# Designing a minibinder for a cupin barrel protein

The target is the Cupin 2 conserved barrel domain-containing protein from Agaricomycetidae.

Target sequence: MSDPLVDDSWSIRKGVTMAILQDPLRIRVHATGDEEPFEVPPHWHAAHDEQHVVLKGRAQITQDGVSRVIGPEDGVCVTRRGVVHSLKSFPGEETIIEETTLPSVETTAQKILFFRNMFVPGMLQSFLGIMQIFYYGDAYPEFPTGVRWLEWLVVVVAGGWLAPLFGFQLPDKRLRLDPKRFPPNKKY

Starting binder: MDDDDFDALGREFGDDDPFLIFNLFQLAYRSREIRRRTSVLIRLARRRIPDREDKLAFLRRVNRAALDGADGPAFRALFREVRRYR

This is the structural model for those sequences.
């Protein structure tokens, strides 16, 4: 049985694994194609950018509502902070995709801690637990209003303030990004 | 939203497919219509589908329909399917 806090790979759903790789430090997601695809709903980040590279198969990435299918020939796909994005593989198709973050390897390490905490059993079973993971992981879900500062506010209040008050604690406290040092990208 | 339904799914399936629970929570907030349809389908699945694996497979299809958007026949097909469990 894999343990996301200590192991270098773990299951995120049947047929989909996440792994930490070195040289360079990066996150690999492997959807085998004969079980469930991976699916990441729309969200955005305030303090880091993401880079994705498809090594095998294809994935759909959506950035600010514009969808495209990427494969190994597309090289590095960059999602800038503040851009709402989603990502999915396709049923019946094997996909291997890797992620790093900018501006540095330290932000990639922090993203790895985010994923380690997220997939500990029990963390994704309640709204407050999910918001706490988002708060410390620099992740903000897209809401129907489309108002970025409201999304930021909900994550900060629910994840940063209410979740600890109701006894939610991250399994690995090293994932404690300070959102005051990484504020949302407000414009105007 | 009916937080009891989502918490119950987390307790039942959170260890089998934790990403499903994460996605359903997040997609249900994506639009009011998606929230309404997923909440009703979740409630009906909990009441009508007795087999745990059939229920899990059904909820995965609800997730896919919600990811693809609120419009279209996918949700109608899911409502028809769940009603066949009596």
């Amino acid at each position: 049985m894999s343990d996301p806090l200590v192991d270098d790979s773990w299951s995120i759903r049947k047929g989909v694994t996440m792994a930490i790789l070195q040289d360079p430090l990066r996150i690999r997601v492997h959807a085998t194609g004969d079980e469930e695809p991976f699916e990441v709903p729309p969200h955005w980040h305030a303090a880091h950018d993401e880079q994705h590279v498809v090594l095998k198969g294809r994935a759909q990435i959506t950035q600010d509502g514009v969808s495209r299918v990427i494969g190994p020939e597309d090289g590095v796909c960059v999602t800038r902070r503040g851009v709402v994005h989603s990502l999915k593989s396709f049923p019946g198709e094997e996909t291997i995709i890797e992620e790093t973050t900018l501006p540095s390897v330290e932000t990639t390490a922090q993203k790895i801690l985010f994923f380690r905490n997220m997939f500990v059993p029990g963390m994704l079973q309640s709204f407050l637990g999910i918001m706490q993971i988002f708060y410390y992981g620099d992740a903000y879900p897209e809401f129907p209003t489309g108002v970025r500062w409201l999304e930021w506010l909900v994550v900060v209040v629910a994840g940063g303030w209410l979740a600890p008050l109701f006894g939610f604690q991250l399994p690995d406290k090293r994932l404690r990004l300070d959102p005051k040092r990484f504020p949302p990208n407000k414009k105007y | 939203m009916d937080d009891d339904d989502f918490d119950a799914l987390g307790r039942e399936f959170g260890d089998d497919d934790p990403f499903l629970i994460f996605n359903l929570f997040q997609l249900a907030y994506r639009s009011r219509e998606i929230r309404r349809r997923t909440s009703v389908l979740i409630r009906l699945a909990r009441r009508r589908i007795p087999d745990r694996e059939d229920k899990l497979a059904f909820l995965r299809r609800v997730n896919r329909a919600a990811l693809d958007g609120a419009d279209g026949p996918a949700f109608r097909a899911l409502f028809r399917e769940v009603r066949r469990y009596r």

All structures here are computed, so every effect on binding is a prediction, not a measurement.

## Step 1: Leu27Phe

Leu27, in the binder's second helix, rests against target Pro41. Does Leu27Phe improve complementarity at the interface?

Prediction: No, modelled binding is about the same. Phe27 meets target Pro141 instead, and neighboring binder residues lose some packing, so gains and losses may cancel. The starting design remains the baseline.

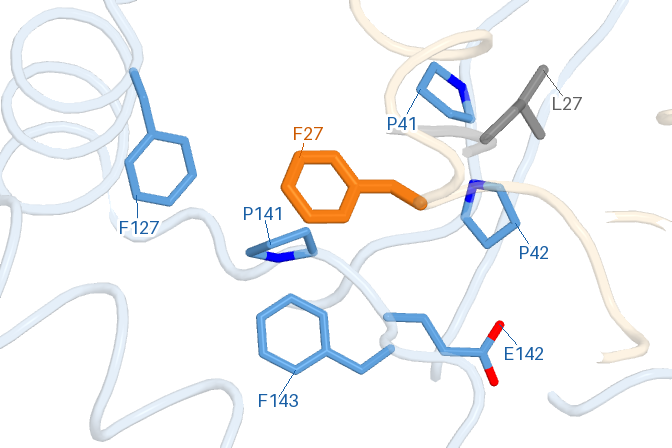
Leu27Phe near target Pro41 and Pro141, with the old side chain gray, the new one orange and target residues blue. These views use one predicted model apiece and draw its polar contacts as dashes; the text goes by what most predictions agree on, which may be fewer bonds.

## Step 2: Asp17Tyr and Phe22Tyr

The binder's loop residue Asp17 forms a salt bridge with target Arg13, while its Phe22, in helix 2, sits among target Pro41, Met118, Leu124, Ile130 and Phe134. Would Asp17Tyr with Phe22Tyr bind any differently from the baseline?

Prediction: Yes, probably more weakly. Neither tyrosine can be placed reliably. Losing the charge pair or burying a hydroxyl among nonpolar groups could be responsible. Both changes are dropped.

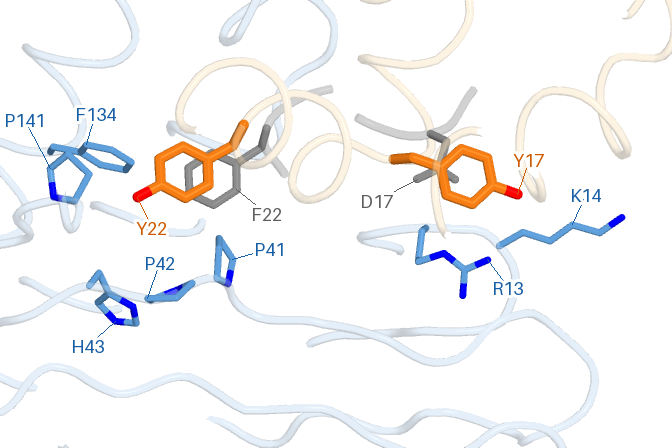
Asp17Tyr and Phe22Tyr, with target Arg13, Pro41 and Phe134.

## Step 3: Gly10Thr

Binder Gly10, in helix 1, only grazes target Gln125. Is Gly10Thr likely to gain or lose affinity?

Prediction: Likely neither. The variant's pose is uncertain, so contacts offer no explanation. Glycine stays.

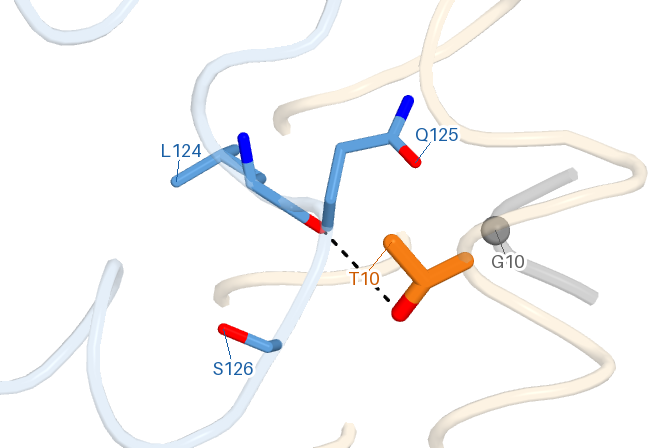
Gly10Thr beside target Leu124, Gln125 and Ser126.

## Step 4: Phe6Gln and Gln26Met

Binder Phe6, in helix 1, has no consistent target contact. Binder Gln26, in helix 2, touches target Pro41, Phe134 and Pro141 and hydrogen-bonds to the Pro42 backbone. Would Phe6Gln with Gln26Met make the binder better?

Prediction: Probably, yes, and both enter the baseline. Gln6 hydrogen-bonds to the backbone of target Leu124 and lies against Gln125. Met26 keeps the packing but gives up the hydrogen bond. Either the new polar anchor or the more hydrophobic side chain could account for the gain.

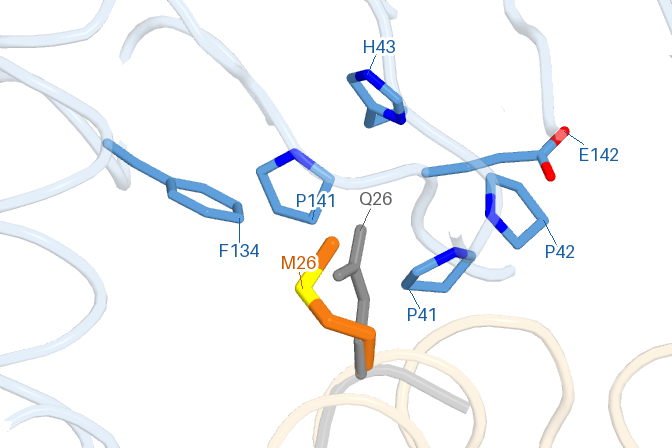
Gln26Met among target Pro41, Pro42, Phe134 and Pro141.

## Step 5: Phe22Leu

Binder Phe22 occupies the hydrophobic patch around target Met118, Ile130 and Phe134. Does Phe22Leu improve the fit?

Prediction: Yes, computed binding improves, and the change is kept. Leu22 contacts target Phe114, Ile130 and Phe134, while binder Pro18 reaches target Met118 and binder Phe19 reaches target Phe115. A smaller nonpolar side chain may let this end of the helix settle better.

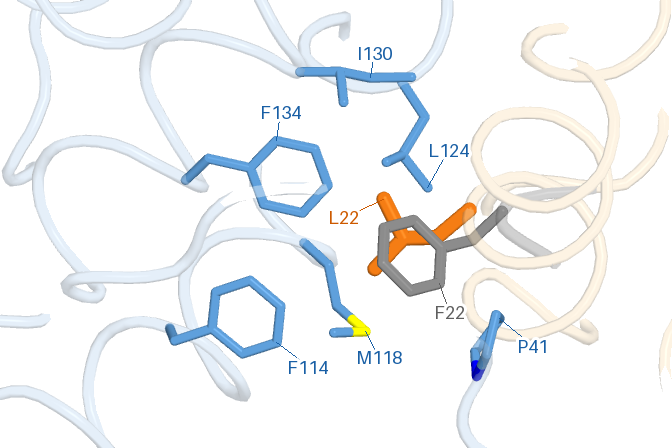
Phe22Leu with target Phe114, Met118, Ile130 and Phe134.

## Step 6: Met26His

Binder Met26 now lies against target Pro41, His43 and Phe134. Would Met26His alter binding?

Prediction: Essentially no difference is expected. His26 hydrogen-bonds to the backbone of target Pro42 and touches Pro41, Pro141 and Glu142. Losses elsewhere, including the salt bridge from binder Arg60 to target Glu36, may offset this. Methionine stays.

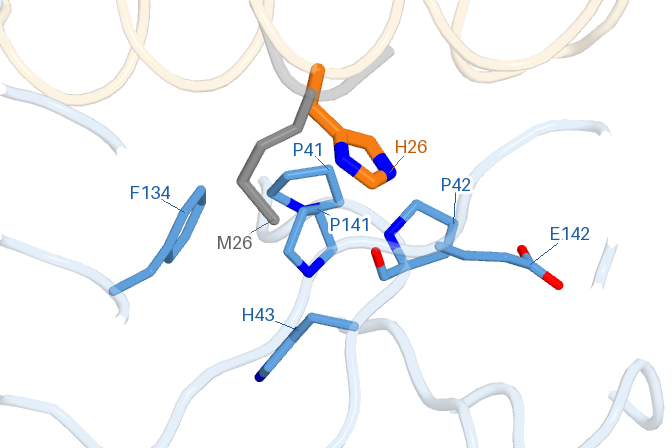
Met26His near target Pro41, Pro42, His43 and Glu142.

## Step 7: Phe19Pro

Binder Phe19, early in helix 2, nestles against target Ile12, Phe115 and Met118. Is Phe19Pro likely to gain or lose affinity?

Prediction: Likely to lose a great deal, so the baseline stands. No dependable pose emerges. Proline has little reach and restricts the backbone, so it may both vacate the hydrophobic site and distort the helix's start.

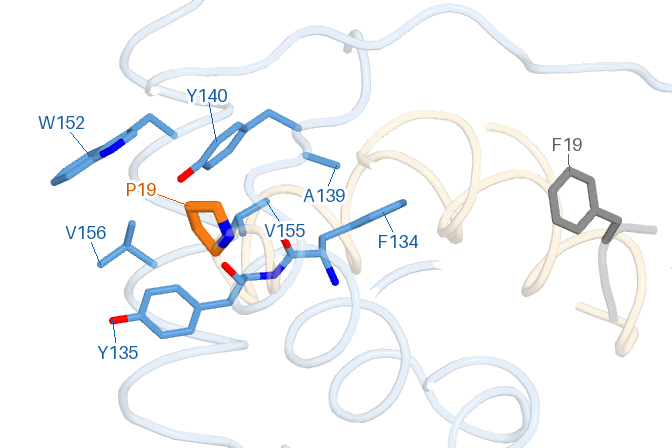
Phe19Pro laid onto the earlier design's pose, with target Phe134, Tyr135, Tyr140 and Trp152.

## Step 8: Leu27Tyr

Binder Leu27 still touches target Pro41. Would Leu27Tyr make the binder better?

Prediction: Probably not; it looks worse and is set aside. Tyr27 moves to target Pro144, and binder Gln6 loses its hold on the target's Leu124–Ser126 loop. Since phenylalanine is tolerated here, albeit on an earlier baseline, the hydroxyl may be what shifts the binder.

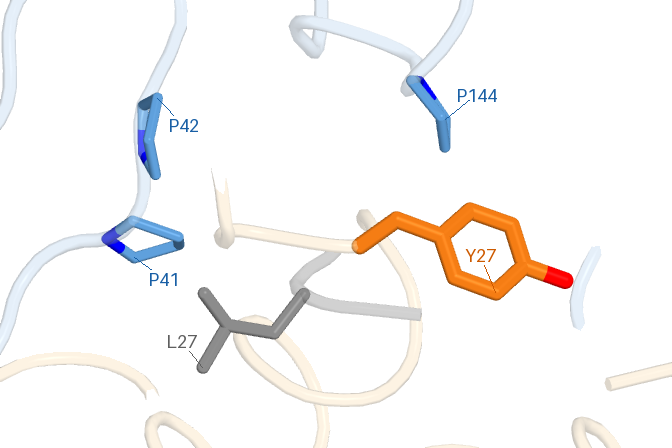
Leu27Tyr with target Pro41, Pro42 and Pro144.

## Step 9: Leu22Glu and Tyr29Ile

Binder Leu22 contacts target Phe114, Ile130 and Phe134, and binder Tyr29, further along helix 2, contacts target Phe143. Does Leu22Glu with Tyr29Ile improve complementarity?

Prediction: No, modelled binding worsens sharply, and neither change is kept. The pose is unresolved. Burying a carboxylate in a hydrophobic patch is a plausible cause, though losing the aromatic ring may also matter.

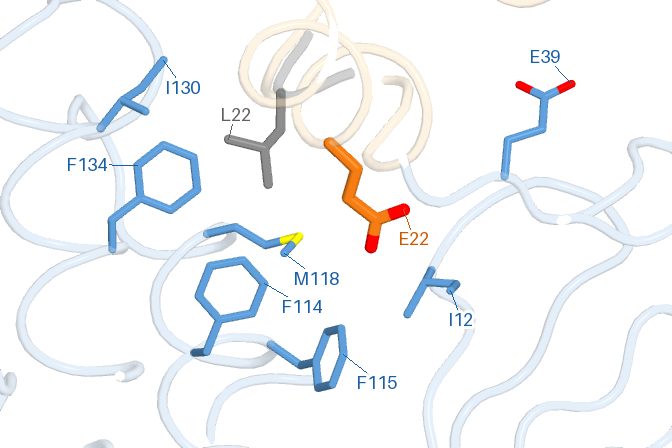
Leu22Glu superimposed on the earlier design's pose, with target Phe114, Ile130 and Phe134.

## Step 10: Leu20Ile

Binder Leu20, in helix 2, makes only glancing contact with target Arg13. Would Leu20Ile bind any differently from the baseline?

Prediction: Yes, it is expected to bind far more weakly, so leucine stays. The variant has no reliable placement, and so slight an original contact does not explain the loss. Isoleucine's β-branch might disturb the helix or the binder's own packing.

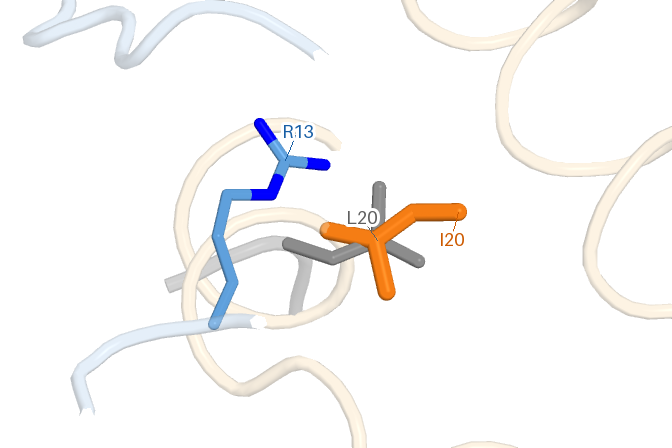
Leu20Ile beside target Arg13.

## Step 11: Ser31Leu

Binder Ser31, in the loop after helix 2, just brushes target Pro144. Is affinity likely to rise or fall with Ser31Leu?

Prediction: Likely to fall steeply, and serine is retained. With no trustworthy pose, the contacts leave this unexplained. The loop may need a small or polar residue to hold its shape.

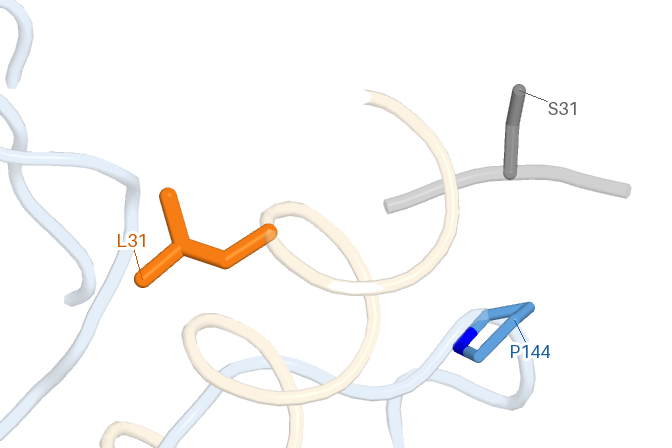
Ser31Leu overlaid on the earlier design's pose, with target Pro144.

## Step 12: Arg64Glu

Binder Arg64, in helix 4, lies against target Glu39 and Pro91. Would Arg64Glu make a better binder?

Prediction: Probably not; it looks far worse and is discarded. Glu64 puts a negative charge close to target Glu36 and Glu39, so repulsion is the likely cause.

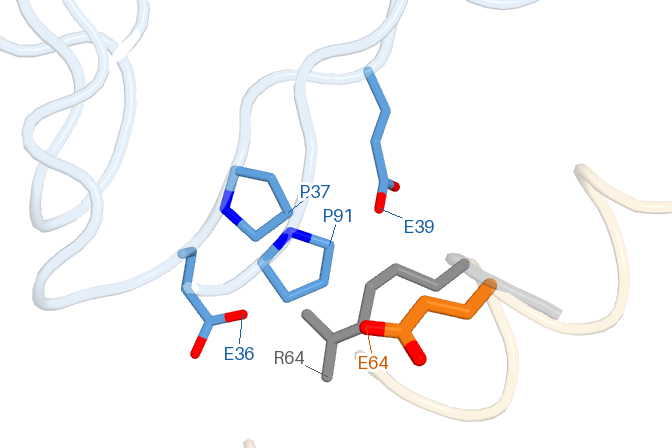
Arg64Glu facing target Glu36, Glu39 and Pro91.

## Step 13: Leu67Phe

Binder Leu67, also in helix 4, touches target Glu39 and Lys88. Does Leu67Phe improve complementarity?

Prediction: Yes, predicted binding improves, giving a new baseline. Phe67 keeps both contacts and adds target Pro41 and Ser86. The broader ring probably covers more of the surface where the target's loop meets its strand.

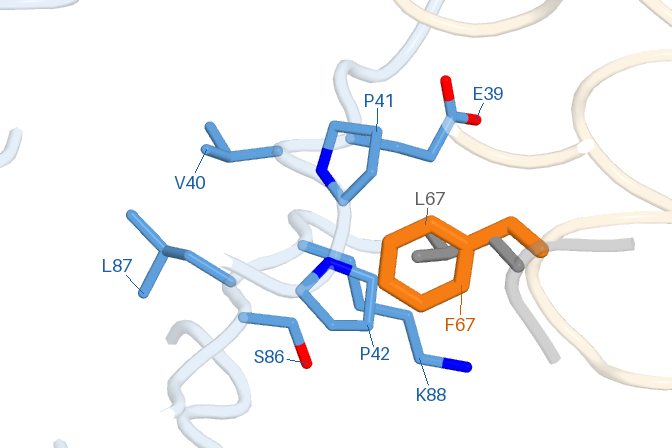
Leu67Phe against target Glu39, Pro41, Ser86 and Lys88.

## Step 14: Phe19Leu

Binder Phe19 now contacts target Ile12, Val40 and Met118. Would Phe19Leu make any difference to binding?

Prediction: Yes, computed binding is stronger, and the change carries forward. Leu19 fits against target Ile12, Arg13 and Phe38, and its backbone hydrogen-bonds to that of Ile12. Leucine may let the main chains approach while keeping hydrophobic reach that proline lacks.

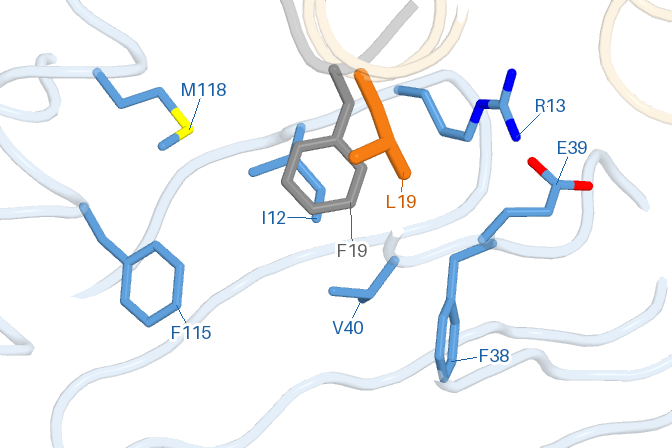
Phe19Leu among target Ile12, Arg13, Phe38 and Val40.

## Step 15: Asp17Gly and Arg64Ile

Binder Asp17 pairs with target Arg13. Binder Arg64, though near target Lys88, now forms a salt bridge with target Glu39, touches Pro37 and hydrogen-bonds to the Ser89 backbone. Is Asp17Gly with Arg64Ile likely to gain or lose affinity?

Prediction: Likely to lose heavily, so both are dropped. Gly17 makes no lasting contact, Ile64 merely rests on target Glu36 and Pro37, and binder Leu19 loses its backbone hydrogen bond. The missing salt bridges probably matter, but their shares cannot be separated.

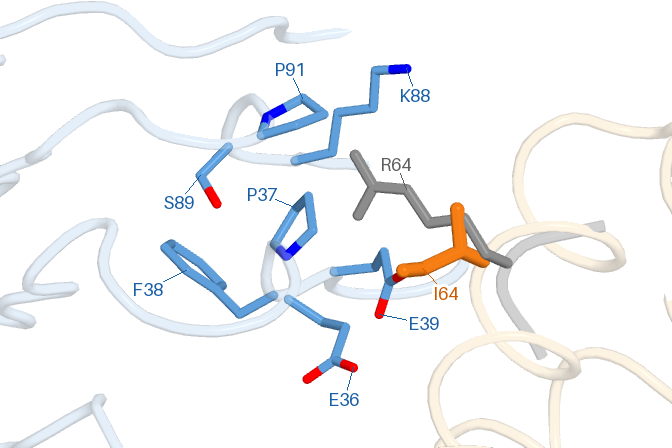
Arg64Ile with target Glu36, Pro37, Glu39 and Ser89.

## Step 16: Asp16Glu and Ile21Tyr

Binder Asp16, ending helix 1, skims target Arg13 and Lys14. Binder Ile21, in helix 2, touches target Leu124. Would Asp16Glu with Ile21Tyr improve the binder?

Prediction: Probably not; the pair looks worse, and the baseline holds. Glu16 remains peripheral. Tyr21 spreads across target Leu124, Gln125 and Ile130, while binder Gln6 loses its contacts there. The bulky ring may displace that anchor, though neither change is tested alone.

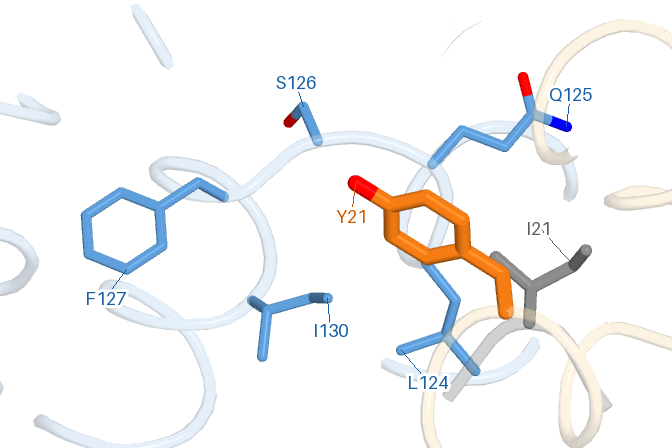
Ile21Tyr beside target Leu124, Gln125 and Ile130.

## Step 17: Phe25Tyr and Arg60Asn

Binder Phe25, in helix 2, contacts target Phe127, Ile130 and Met131. Binder Arg60, in helix 4, pairs with target Glu36 but lies near the like-charged target Arg13. Does Phe25Tyr with Arg60Asn improve the fit?

Prediction: No, modelled binding worsens, and neither is adopted. Asn60 trades the salt bridge for a hydrogen bond to target Arg13, Tyr25 loses target Met131, and binder Gln6 again loses its loop contacts. Either the added hydroxyl or the removed charge could be responsible.

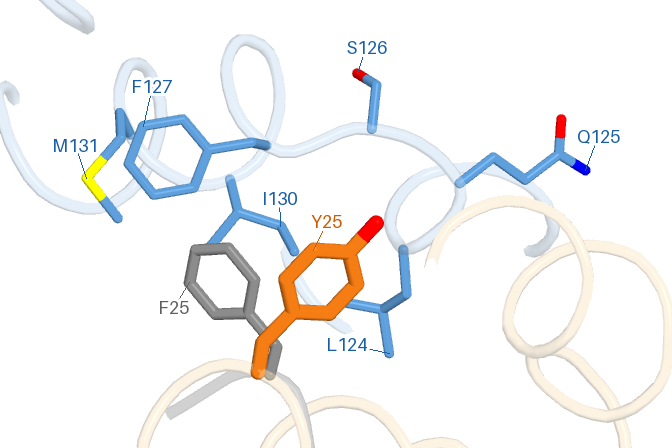
Phe25Tyr against target Phe127, Ile130 and Met131.

## Step 18: Tyr29Phe and Asp68Gly

Binder Tyr29 touches target Phe127 and Phe143, and the binder's loop residue Asp68 forms a salt bridge with target Lys88. Would Tyr29Phe with Asp68Gly bind any differently from the baseline?

Prediction: Yes, stronger binding is expected, and both are kept. Phe29 adds target Met131 and Pro141, Gly68 has no stable contact, and binder Asp7 gains a backbone hydrogen bond with target Gln125. Better nonpolar packing, a more flexible loop, or both may outweigh the lost polar contacts.

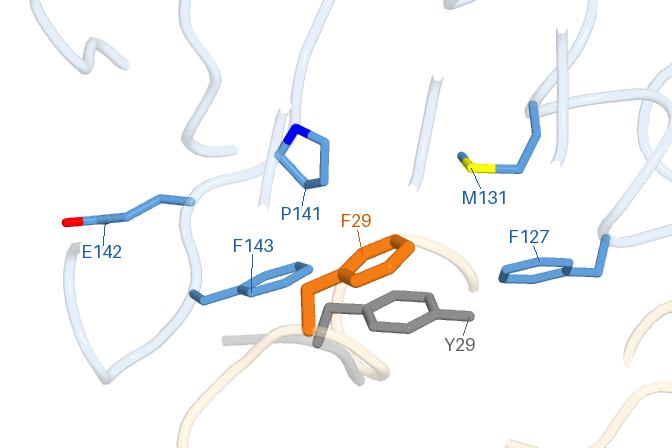
Tyr29Phe among target Phe127, Met131, Pro141 and Phe143.

## The best design

The best design combines Phe6Gln, Phe19Leu, Phe22Leu, Gln26Met, Tyr29Phe, Leu67Phe and Asp68Gly. It is predicted to bind far better than the start, and its interface is modelled with confidence.

Final sequence: MDDDDQDALGREFGDDDPLLILNLFMLAFRSREIRRRTSVLIRLARRRIPDREDKLAFLRRVNRAAFGGADGPAFRALFREVRRYR

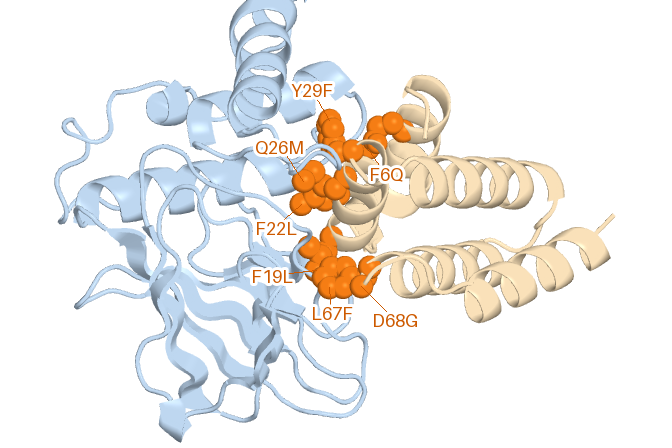
The final complex, with the target pale blue, the binder pale orange and side chains that differ from the start as orange spheres.

## What this target wants

The predictions favor a nonpolar face on binder helix 2. Leucine outperforms phenylalanine at position 19, by target Ile12, and at 22, by target Phe134. Binder Phe25, Met26 and Phe29 extend that face over target Phe127, Met131, Phe134 and Pro141, although the evidence favoring them comes from paired changes. On helix 4, position 67 favors phenylalanine over leucine.

Polar contacts surround this face. Binder Gln6 and Asn23 hydrogen-bond to the target backbone, binder Asp17 pairs with target Arg13, and binder Arg60 with target Glu36.

In the binder, the predictions disfavor negative charge at 64, proline at 19 and tyrosine at 27, and, less certainly, hydroxyls or charge within the nonpolar face. They also favor keeping Leu20 and Ser31, where the changes tried are costly even though both residues hardly reach the target.